Scientist: The target is YedF, a sulfurtransferase-like selenium metabolism protein from Clostridia, possibly just one domain of it.

Target sequence: MDIHDLASKLAPFFASKEEIAGTVLFIQGESLGRGDEELGKILMKSFLTTLAGMDEVPEALLFVNSGVKLVVEGSTVLGPLKILEEKGVYLGSCGTCLDYFKLKDKVVAGEVTNMGNILNYLTKSLKVISL

Starting minibinder, 94 residues: SRKERKRRLVDIAVEFIPKFFEEYSEEEIERMLSRSSKRFRRFMRRMREAHKESLEAMRELASKFSLSILISLMREFLEGLLALEEERKRKAAQ

Structure prediction before any mutation:
């Protein structure tokens, strides 16, 4: 293998910060926004469904608090989340939160992770969008 | 265009990833994968399995990733290769 040739071919892709660093979504609840809970769940599904269909997707979705309920059995957003995962998006859910809700054994999208890994994503990305 | 850039990056992945699995030992392959991100390990394993089917299957798989994520994966690939080559140089010098 000619590693120099590989490096030369990849170099144009590493030139832009925007193409090197991704966006991270920090999802803090199962409902999008404050106010009506049922509308918030409808909005979260709409948001994730729309996101899964976009050409550019975030590098990671990180789930904490009640947001971890989105990645477990029975969630209405598992379809969009699995599309995002197929596109290479990292889905990480807070283990402490899952333990609190007794849902750790019911995760079906992404993986269980810890606050250290979550902080690493949040602090090393160029853009964090909190929901 | 972004589609054209992604097609070119997919071409690079399909050319070089099979060469890695053909030219490096299973020990070297496992060492690179074990110290890399979980996303990179999953990507490389899936690319290896797709290659067993066809180059078209590899291309189809790589094309599902967004451009930014595929760039990140190919950066990890290059960095892993450079680390393995440095190890080979050190062993050859002993």
């Amino acid at each position: 293998m000619d590693i120099h040739d590989l490096a030369s071919k990849l170099a144009p892709f590493f030139a832009s910060k925007e193409e090197i660093a991704g966006t991270v979504l920090f999802i803090q609840g199962e409902s999008l926004g404050r106010g009506d809970e049922e509308l918030g769940k409808i909005l979260m599904k709409s948001f994730l469904t729309t996101l899964a269909g976009m050409d550019e997707v975030p590098e990671a979705l990180l789930f904490v608090n009640s947001g971890v309920k989105l990645v477990v059995e029975g969630s209405t957003v598992l379809g969009p989340l699995k599309i995002l995962e197929e596109k290479g998006v990292y889905l990480g859910s807070c283990g402490t939160c899952l333990d609190y809700f007794k849902l750790k054994d019911k995760v079906v999208a992404g993986e269980v992770t810890n606050m250290g890994n979550i902080l690493n994503y949040l602090t090393k990305s160029l853009k964090v969008i909190s929901l | 265009s972004r589609k054209e850039r992604k097609r070119r990056l997919v071409d690079i992945a399909v050319e070089f990833i099979p060469k890695f699995f053909e030219e490096y030992s299973e020990e070297e392959i496992e060492r690179m994968l074990s110290r890399s991100s979980k996303r990179f390990r999953r990507f490389m394993r899936r690319m290896r399995e797709a290659h067993k089917e066809s180059l078209e299957a590899m291309r189809e798989l790589a094309s599902k990733f967004s451009l930014s994520i595929l760039i990140s994966l190919m950066r990890e690939f290059l960095e892993g290769l450079l680390a393995l080559e440095e190890e080979r140089k050190r062993k050859a010098a002993q």

What is the site like?

Colleague: The binder's first and fifth helices cover a hydrophobic patch formed by the target's Ile3, Leu6, Leu10, Phe13 and Phe14. Acidic target residues, including Glu19, Glu56 and Glu59, lie nearby. The structures here are modeled, so every effect on binding is a prediction, not a measurement.

Scientist: Is the F16Y/E60R/L73F candidate a poorer binder than the starting design?

Colleague: No, it is predicted to be equivalent. The binder's Tyr16 adds hydrogen bonds to the target's Asp5 and Lys9, while its Arg60 and Phe73 make no lasting contact. The starting design remains the current lead.

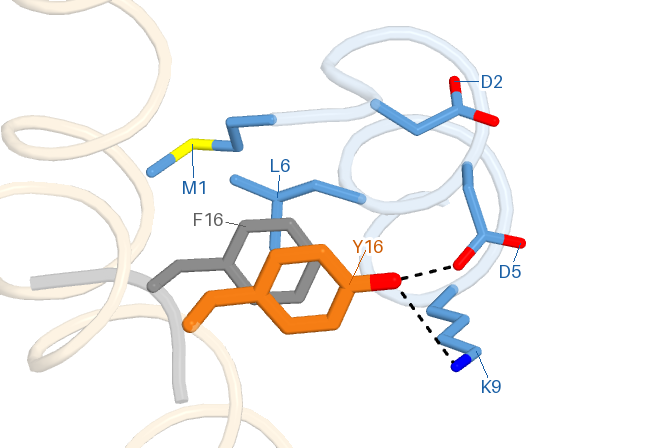
F16Y beside the target's Asp5, Leu6 and Lys9, with the old side chain gray, the new one orange and target residues blue. Here and below, any dashes link polar atoms that lie close in one sampled model; the text counts only contacts that most of the models share.

Scientist: Does I12D/E15K/L81Y lose affinity?

Colleague: Yes, predicted affinity is lost. The binder's Asp12 gives up isoleucine's contact with target Leu10, and a charge beside that hydrophobic patch may be costly. Binder Lys15 pairs with target Asp5 but sits near Lys9, merely trading one repulsion for another. Binder Tyr81 keeps leucine's partners.

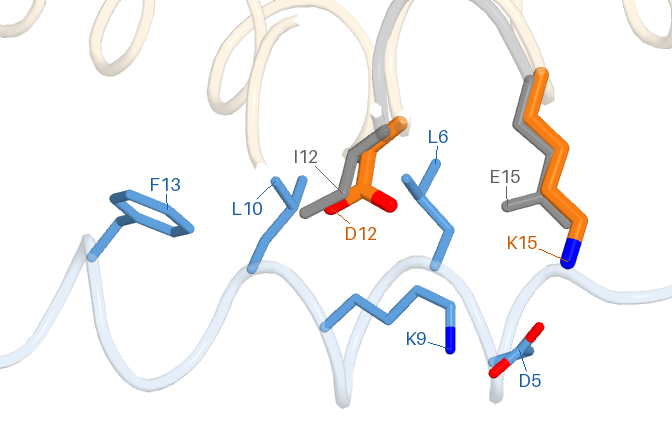
I12D and E15K with the target's Asp5, Lys9 and Leu10.

Scientist: I need a binder at least as good as the current lead. Does L9M/K19E/L67V clear that bar?

Colleague: Yes, it is predicted to match it, so the lead stays. The binder's Met9 reaches target Leu10 as well as Phe13, while its shorter Val67 loses Phe13, perhaps offsetting that. Binder Glu19 still rests against target Met1.

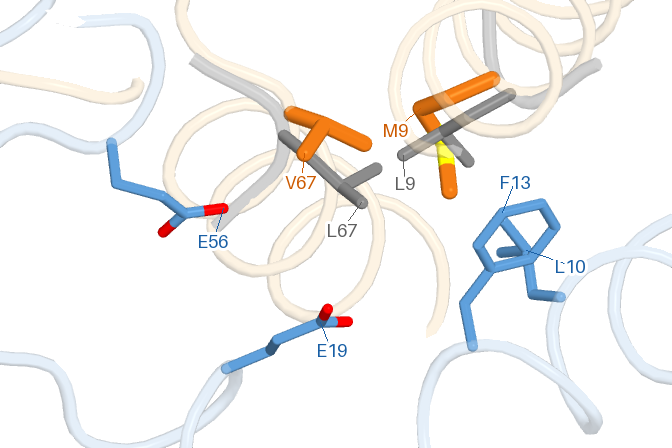
L9M and L67V with the target's Leu10, Phe13 and Glu56.

Scientist: True or false: K38Y/F65V binds less tightly than the current lead.

Colleague: False; it is predicted to bind more tightly and becomes the lead. The binder's Tyr38 replaces a salt bridge to target Glu111 with packing against Tyr90 and Glu111. Its smaller Val65 keeps target Lys87 but leaves Gly88, possibly letting the loop settle: binder Ser66 gains a backbone hydrogen bond with Lys87. Binder Arg42 also gains a salt bridge to target Glu85.

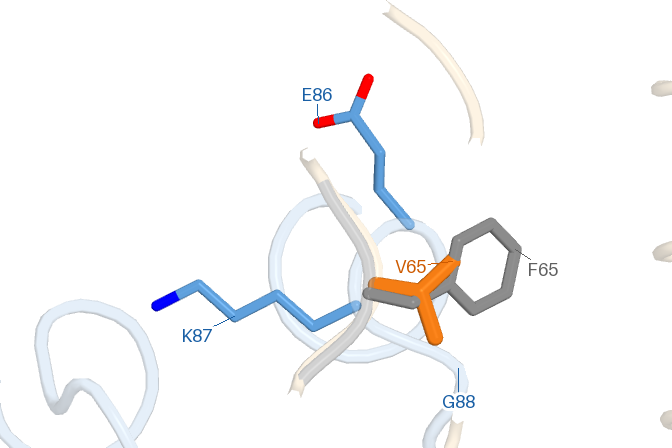
F65V with the target's Glu86, Lys87 and Gly88.

Scientist: Would F16Y/Y38K/V65F count as affinity-maturing?

Colleague: No, it erodes predicted affinity. The binder's Tyr16 again hydrogen-bonds to target Asp5 and Lys9, but the other swaps undo the previous gain. Binder Lys38 finds no stable partner, and Arg42 loses its bridge to target Glu85.

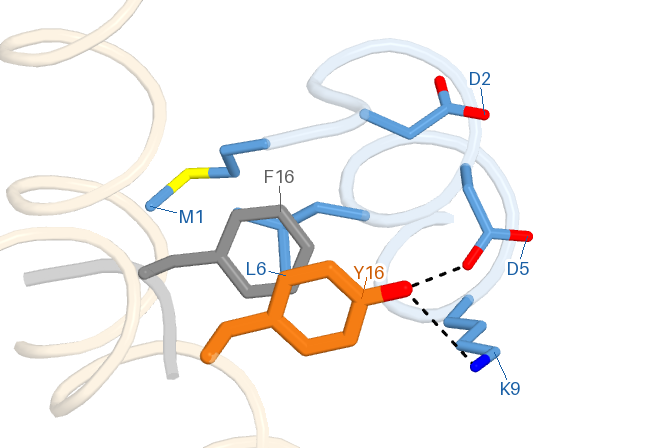
F16Y with the target's Asp5, Leu6 and Lys9.

Scientist: Is V65Y/L67Y/S68L a poorer binder than the current lead?

Colleague: No, the models rate it equivalent, and the lead is unchanged. The binder's Tyr65, Tyr67 and Leu68 add contacts with the target's Gly88, Phe13 and Glu19, respectively. Its Arg2 and Arg5 lose packing, which may cancel the gains. A large ring at binder position 65 is apparently tolerable in this company.

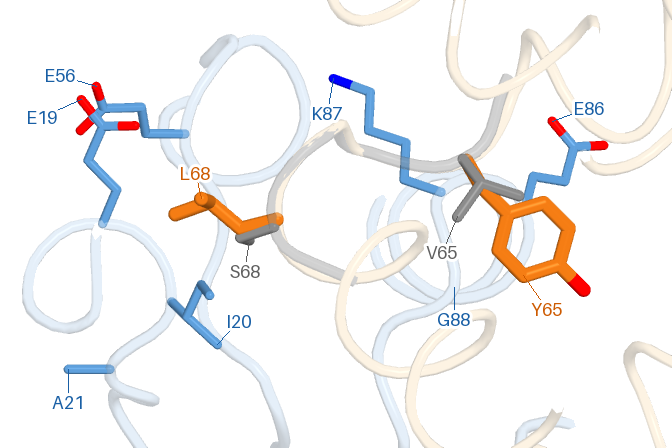
V65Y and S68L with the target's Glu19, Lys87 and Gly88.

Scientist: Does R2E/F16Y/V65F lose affinity?

Colleague: Yes, it is expected to. The binder's Arg2 formed a salt bridge with target Glu56, which glutamate cannot do. With Phe65 back, binder Ser66 also loses its backbone bond to target Lys87. Either could matter, and Tyr16's hydrogen bonds do not rescue the candidate.

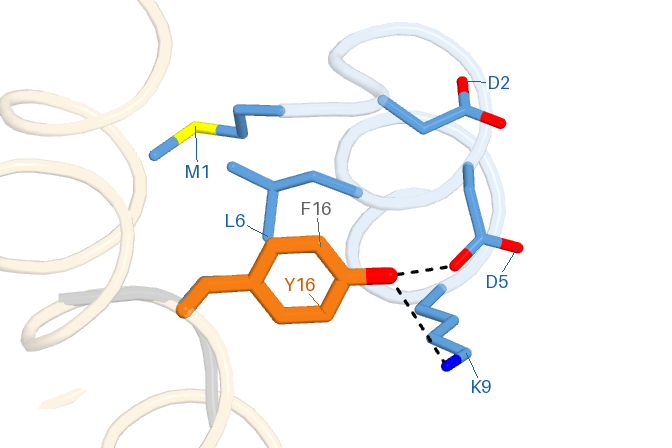
F16Y with the target's Met1, Asp5, Leu6 and Lys9.

Scientist: Does R8S/S72D meet the bar set by the current lead?

Colleague: Yes, it matches it in the predictions, without replacing it. Binder position 8 only grazes target Phe13 either way. Binder Asp72 sits near the like-charged target Glu59, and binder Arg39 loses its salt bridge there. The contacts don't explain why that costs so little.

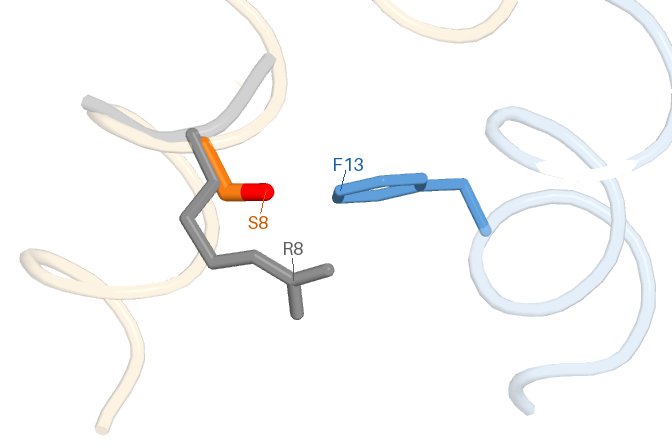
R8S beside the target's Phe13.

Scientist: True or false: R5W/F16M/R41A binds less tightly than the current lead.

Colleague: False; modeled binding is tighter, and it takes the lead. The binder's Arg5 touched only target Phe13, whereas Trp5 spreads its broad ring over Pro12, Phe13 and Ser16. That plausibly helps, though no swap is isolated. Binder Met16 keeps target Met1 and Leu6 but drops Asp5 and Lys9, and position 41 makes no lasting contact.

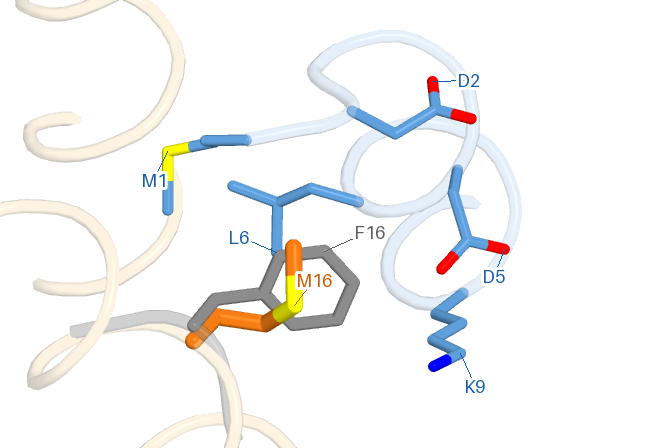
F16M with the target's Met1, Asp5, Leu6 and Lys9.

Scientist: Would W5I/E23L/I71M mature affinity?

Colleague: No, it is predicted to erode it. The binder's Ile5 retains only target Phe13. So does its Met71, where isoleucine also met Phe14, Glu18 and Glu19, suggesting that shape matters as well as hydrophobicity. Binder Leu23 cannot make glutamate's hydrogen bond to the target's Met1 backbone.

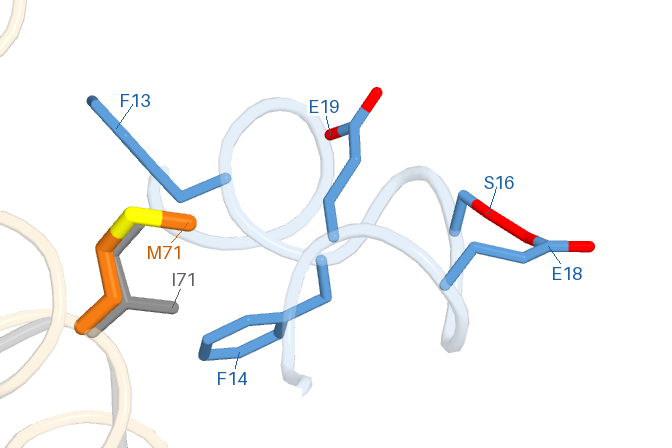
I71M with the target's Phe13, Phe14, Glu18 and Glu19.

Scientist: Is L61E/S72K/L73F a poorer binder than the current lead?

Colleague: No, it is predicted to be better and is carried forward. The binder's Ser72 merely brushed target Glu19; the longer Lys72 lies along Glu19 and Glu59 and forms a salt bridge with the latter, suiting this acidic edge. Binder Phe73 now touches target Gly88, unlike in its earlier appearance, while Glu61 stays out of contact.

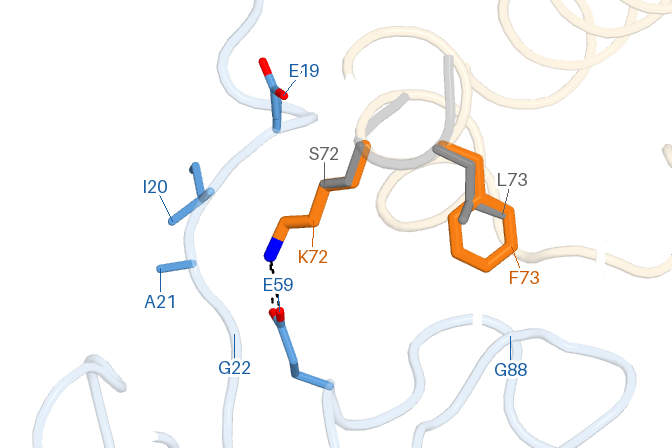
S72K and L73F with the target's Glu19, Glu59 and Gly88.

Scientist: Does W5R/Y38K/K72R lose affinity?

Colleague: Yes, the predicted loss is large. The binder's Arg5, Lys38 and Arg72 form salt bridges with the target's Glu18, Glu111 and Glu59, respectively. However, packing on the target's Pro12, Ser16, Tyr90 and Glu19 disappears. Exposed ion pairs compete with water and seem poor substitutes here.

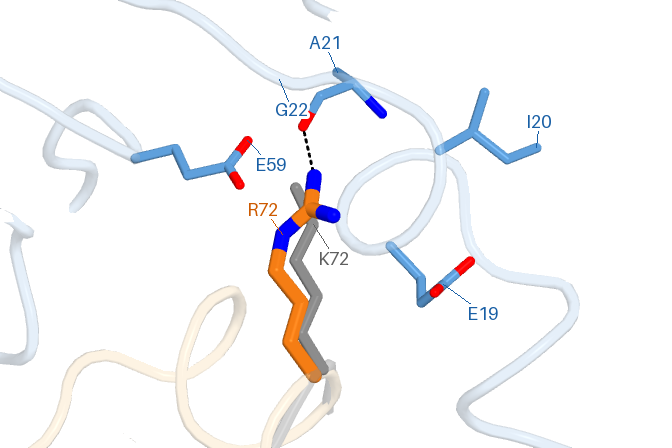
K72R with the target's Glu19 and Glu59.

Scientist: Does L9Y/E85D at least equal the current lead?

Colleague: No, it falls short in the models. The binder's Tyr9 adds target Leu10 to Phe13, and its Asp85 still touches target Ile3. But binder Trp5 loses target Ser16, and binder Arg2 loses a salt bridge it has formed with target Glu18. The bulkier ring may nudge the first helix.

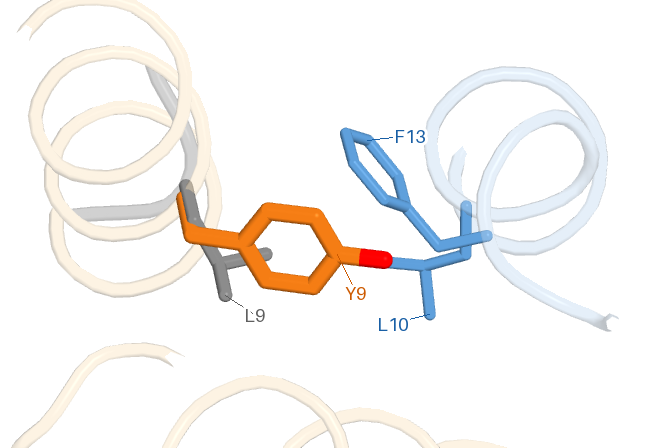
L9Y with the target's Leu10 and Phe13.

Scientist: True or false: E15A/R46E/L78H binds less tightly than the current lead.

Colleague: True, much less tightly by prediction. The binder's Leu78 nestles against the target's Leu6, Ala7 and Phe14; the more polar His78 keeps only Phe14, probably a poor fit for this patch. Binder Ala15 also forfeits the salt bridge to target Lys9, while position 46 had little contact to lose.

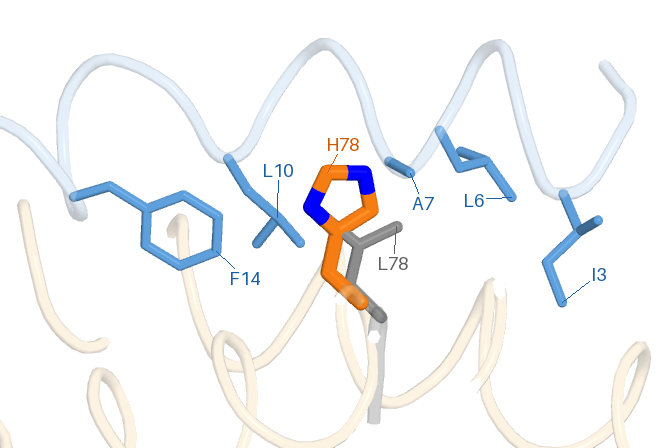
L78H with the target's Leu6, Ala7 and Phe14.

Scientist: Would W5R/K72S be an affinity-maturing change?

Colleague: No, predicted affinity drops sharply. The binder's Arg5 makes polar bonds to target Ser16 and Glu18 but loses Pro12, and its Ser72 abandons target Glu19 and Glu59. This supports Trp5 and Lys72 as a pair without separating their contributions.

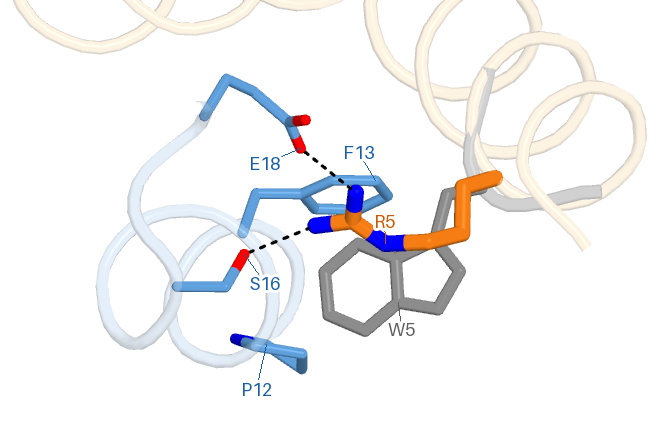
W5R with the target's Pro12, Phe13, Ser16 and Glu18.

Scientist: Is R42N/S66L a poorer binder than the current lead?

Colleague: Yes, far poorer in the predictions. The binder's short, neutral Asn42 loses arginine's salt bridge to target Glu85. Binder Leu66 keeps the backbone bond to target Lys87 and adds Val57, but binder Ile69 loses target Val89, hinting at crowding.

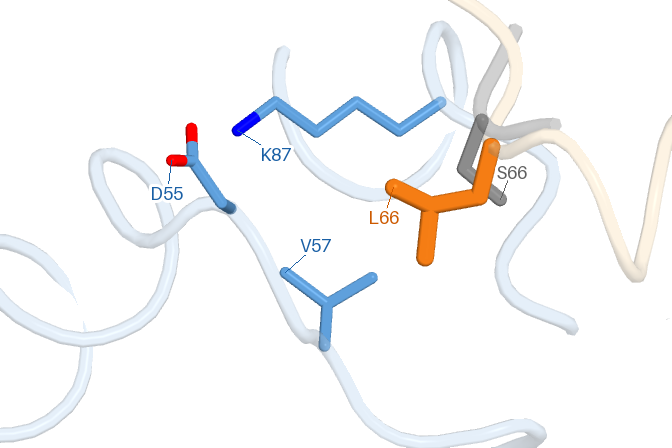
S66L with the target's Asp55, Val57 and Lys87.

Scientist: Which design is best overall?

Colleague: The current lead, combining K38Y/F65V, R5W/F16M/R41A and L61E/S72K/L73F. It is predicted to bind far better than the start, with a confidently modeled interface.

Final sequence: SRKEWKRRLVDIAVEMIPKFFEEYSEEEIERMLSRSSYRFARFMRRMREAHKESLEAMREEASKVSLSILIKFMREFLEGLLALEEERKRKAAQ

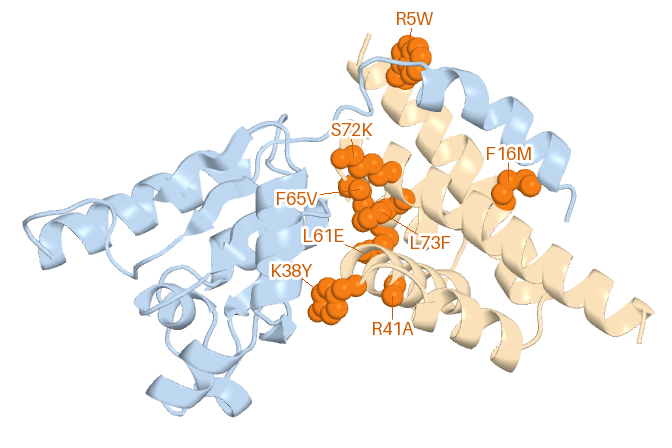
The final complex, with the target pale blue, the binder pale orange and side chains that differ from the start as orange spheres.

Scientist: So what does this target want from a binder?

Colleague: The predictions favor nonpolar binder residues, notably Leu9, Ile12, Ile71 and Leu78, over the target's hydrophobic patch. Around it, they favor binder aromatics: Trp5 on target Pro12 and Phe13, and Tyr38 on target Tyr90. The target's acidic rim suits long, positive binder side chains, with Arg2 at Glu18, Arg42 at Glu85, and Arg39 and Lys72 at Glu59. Compact Val65 and Ser66 fit the binder's loop beside target Lys87.

Because the swaps come in groups, individual credit remains an inference. Still, the models argue against polar residues at binder positions 12 and 78, removing the positive charge at 2 or 42, and trading aromatic packing for salt bridges.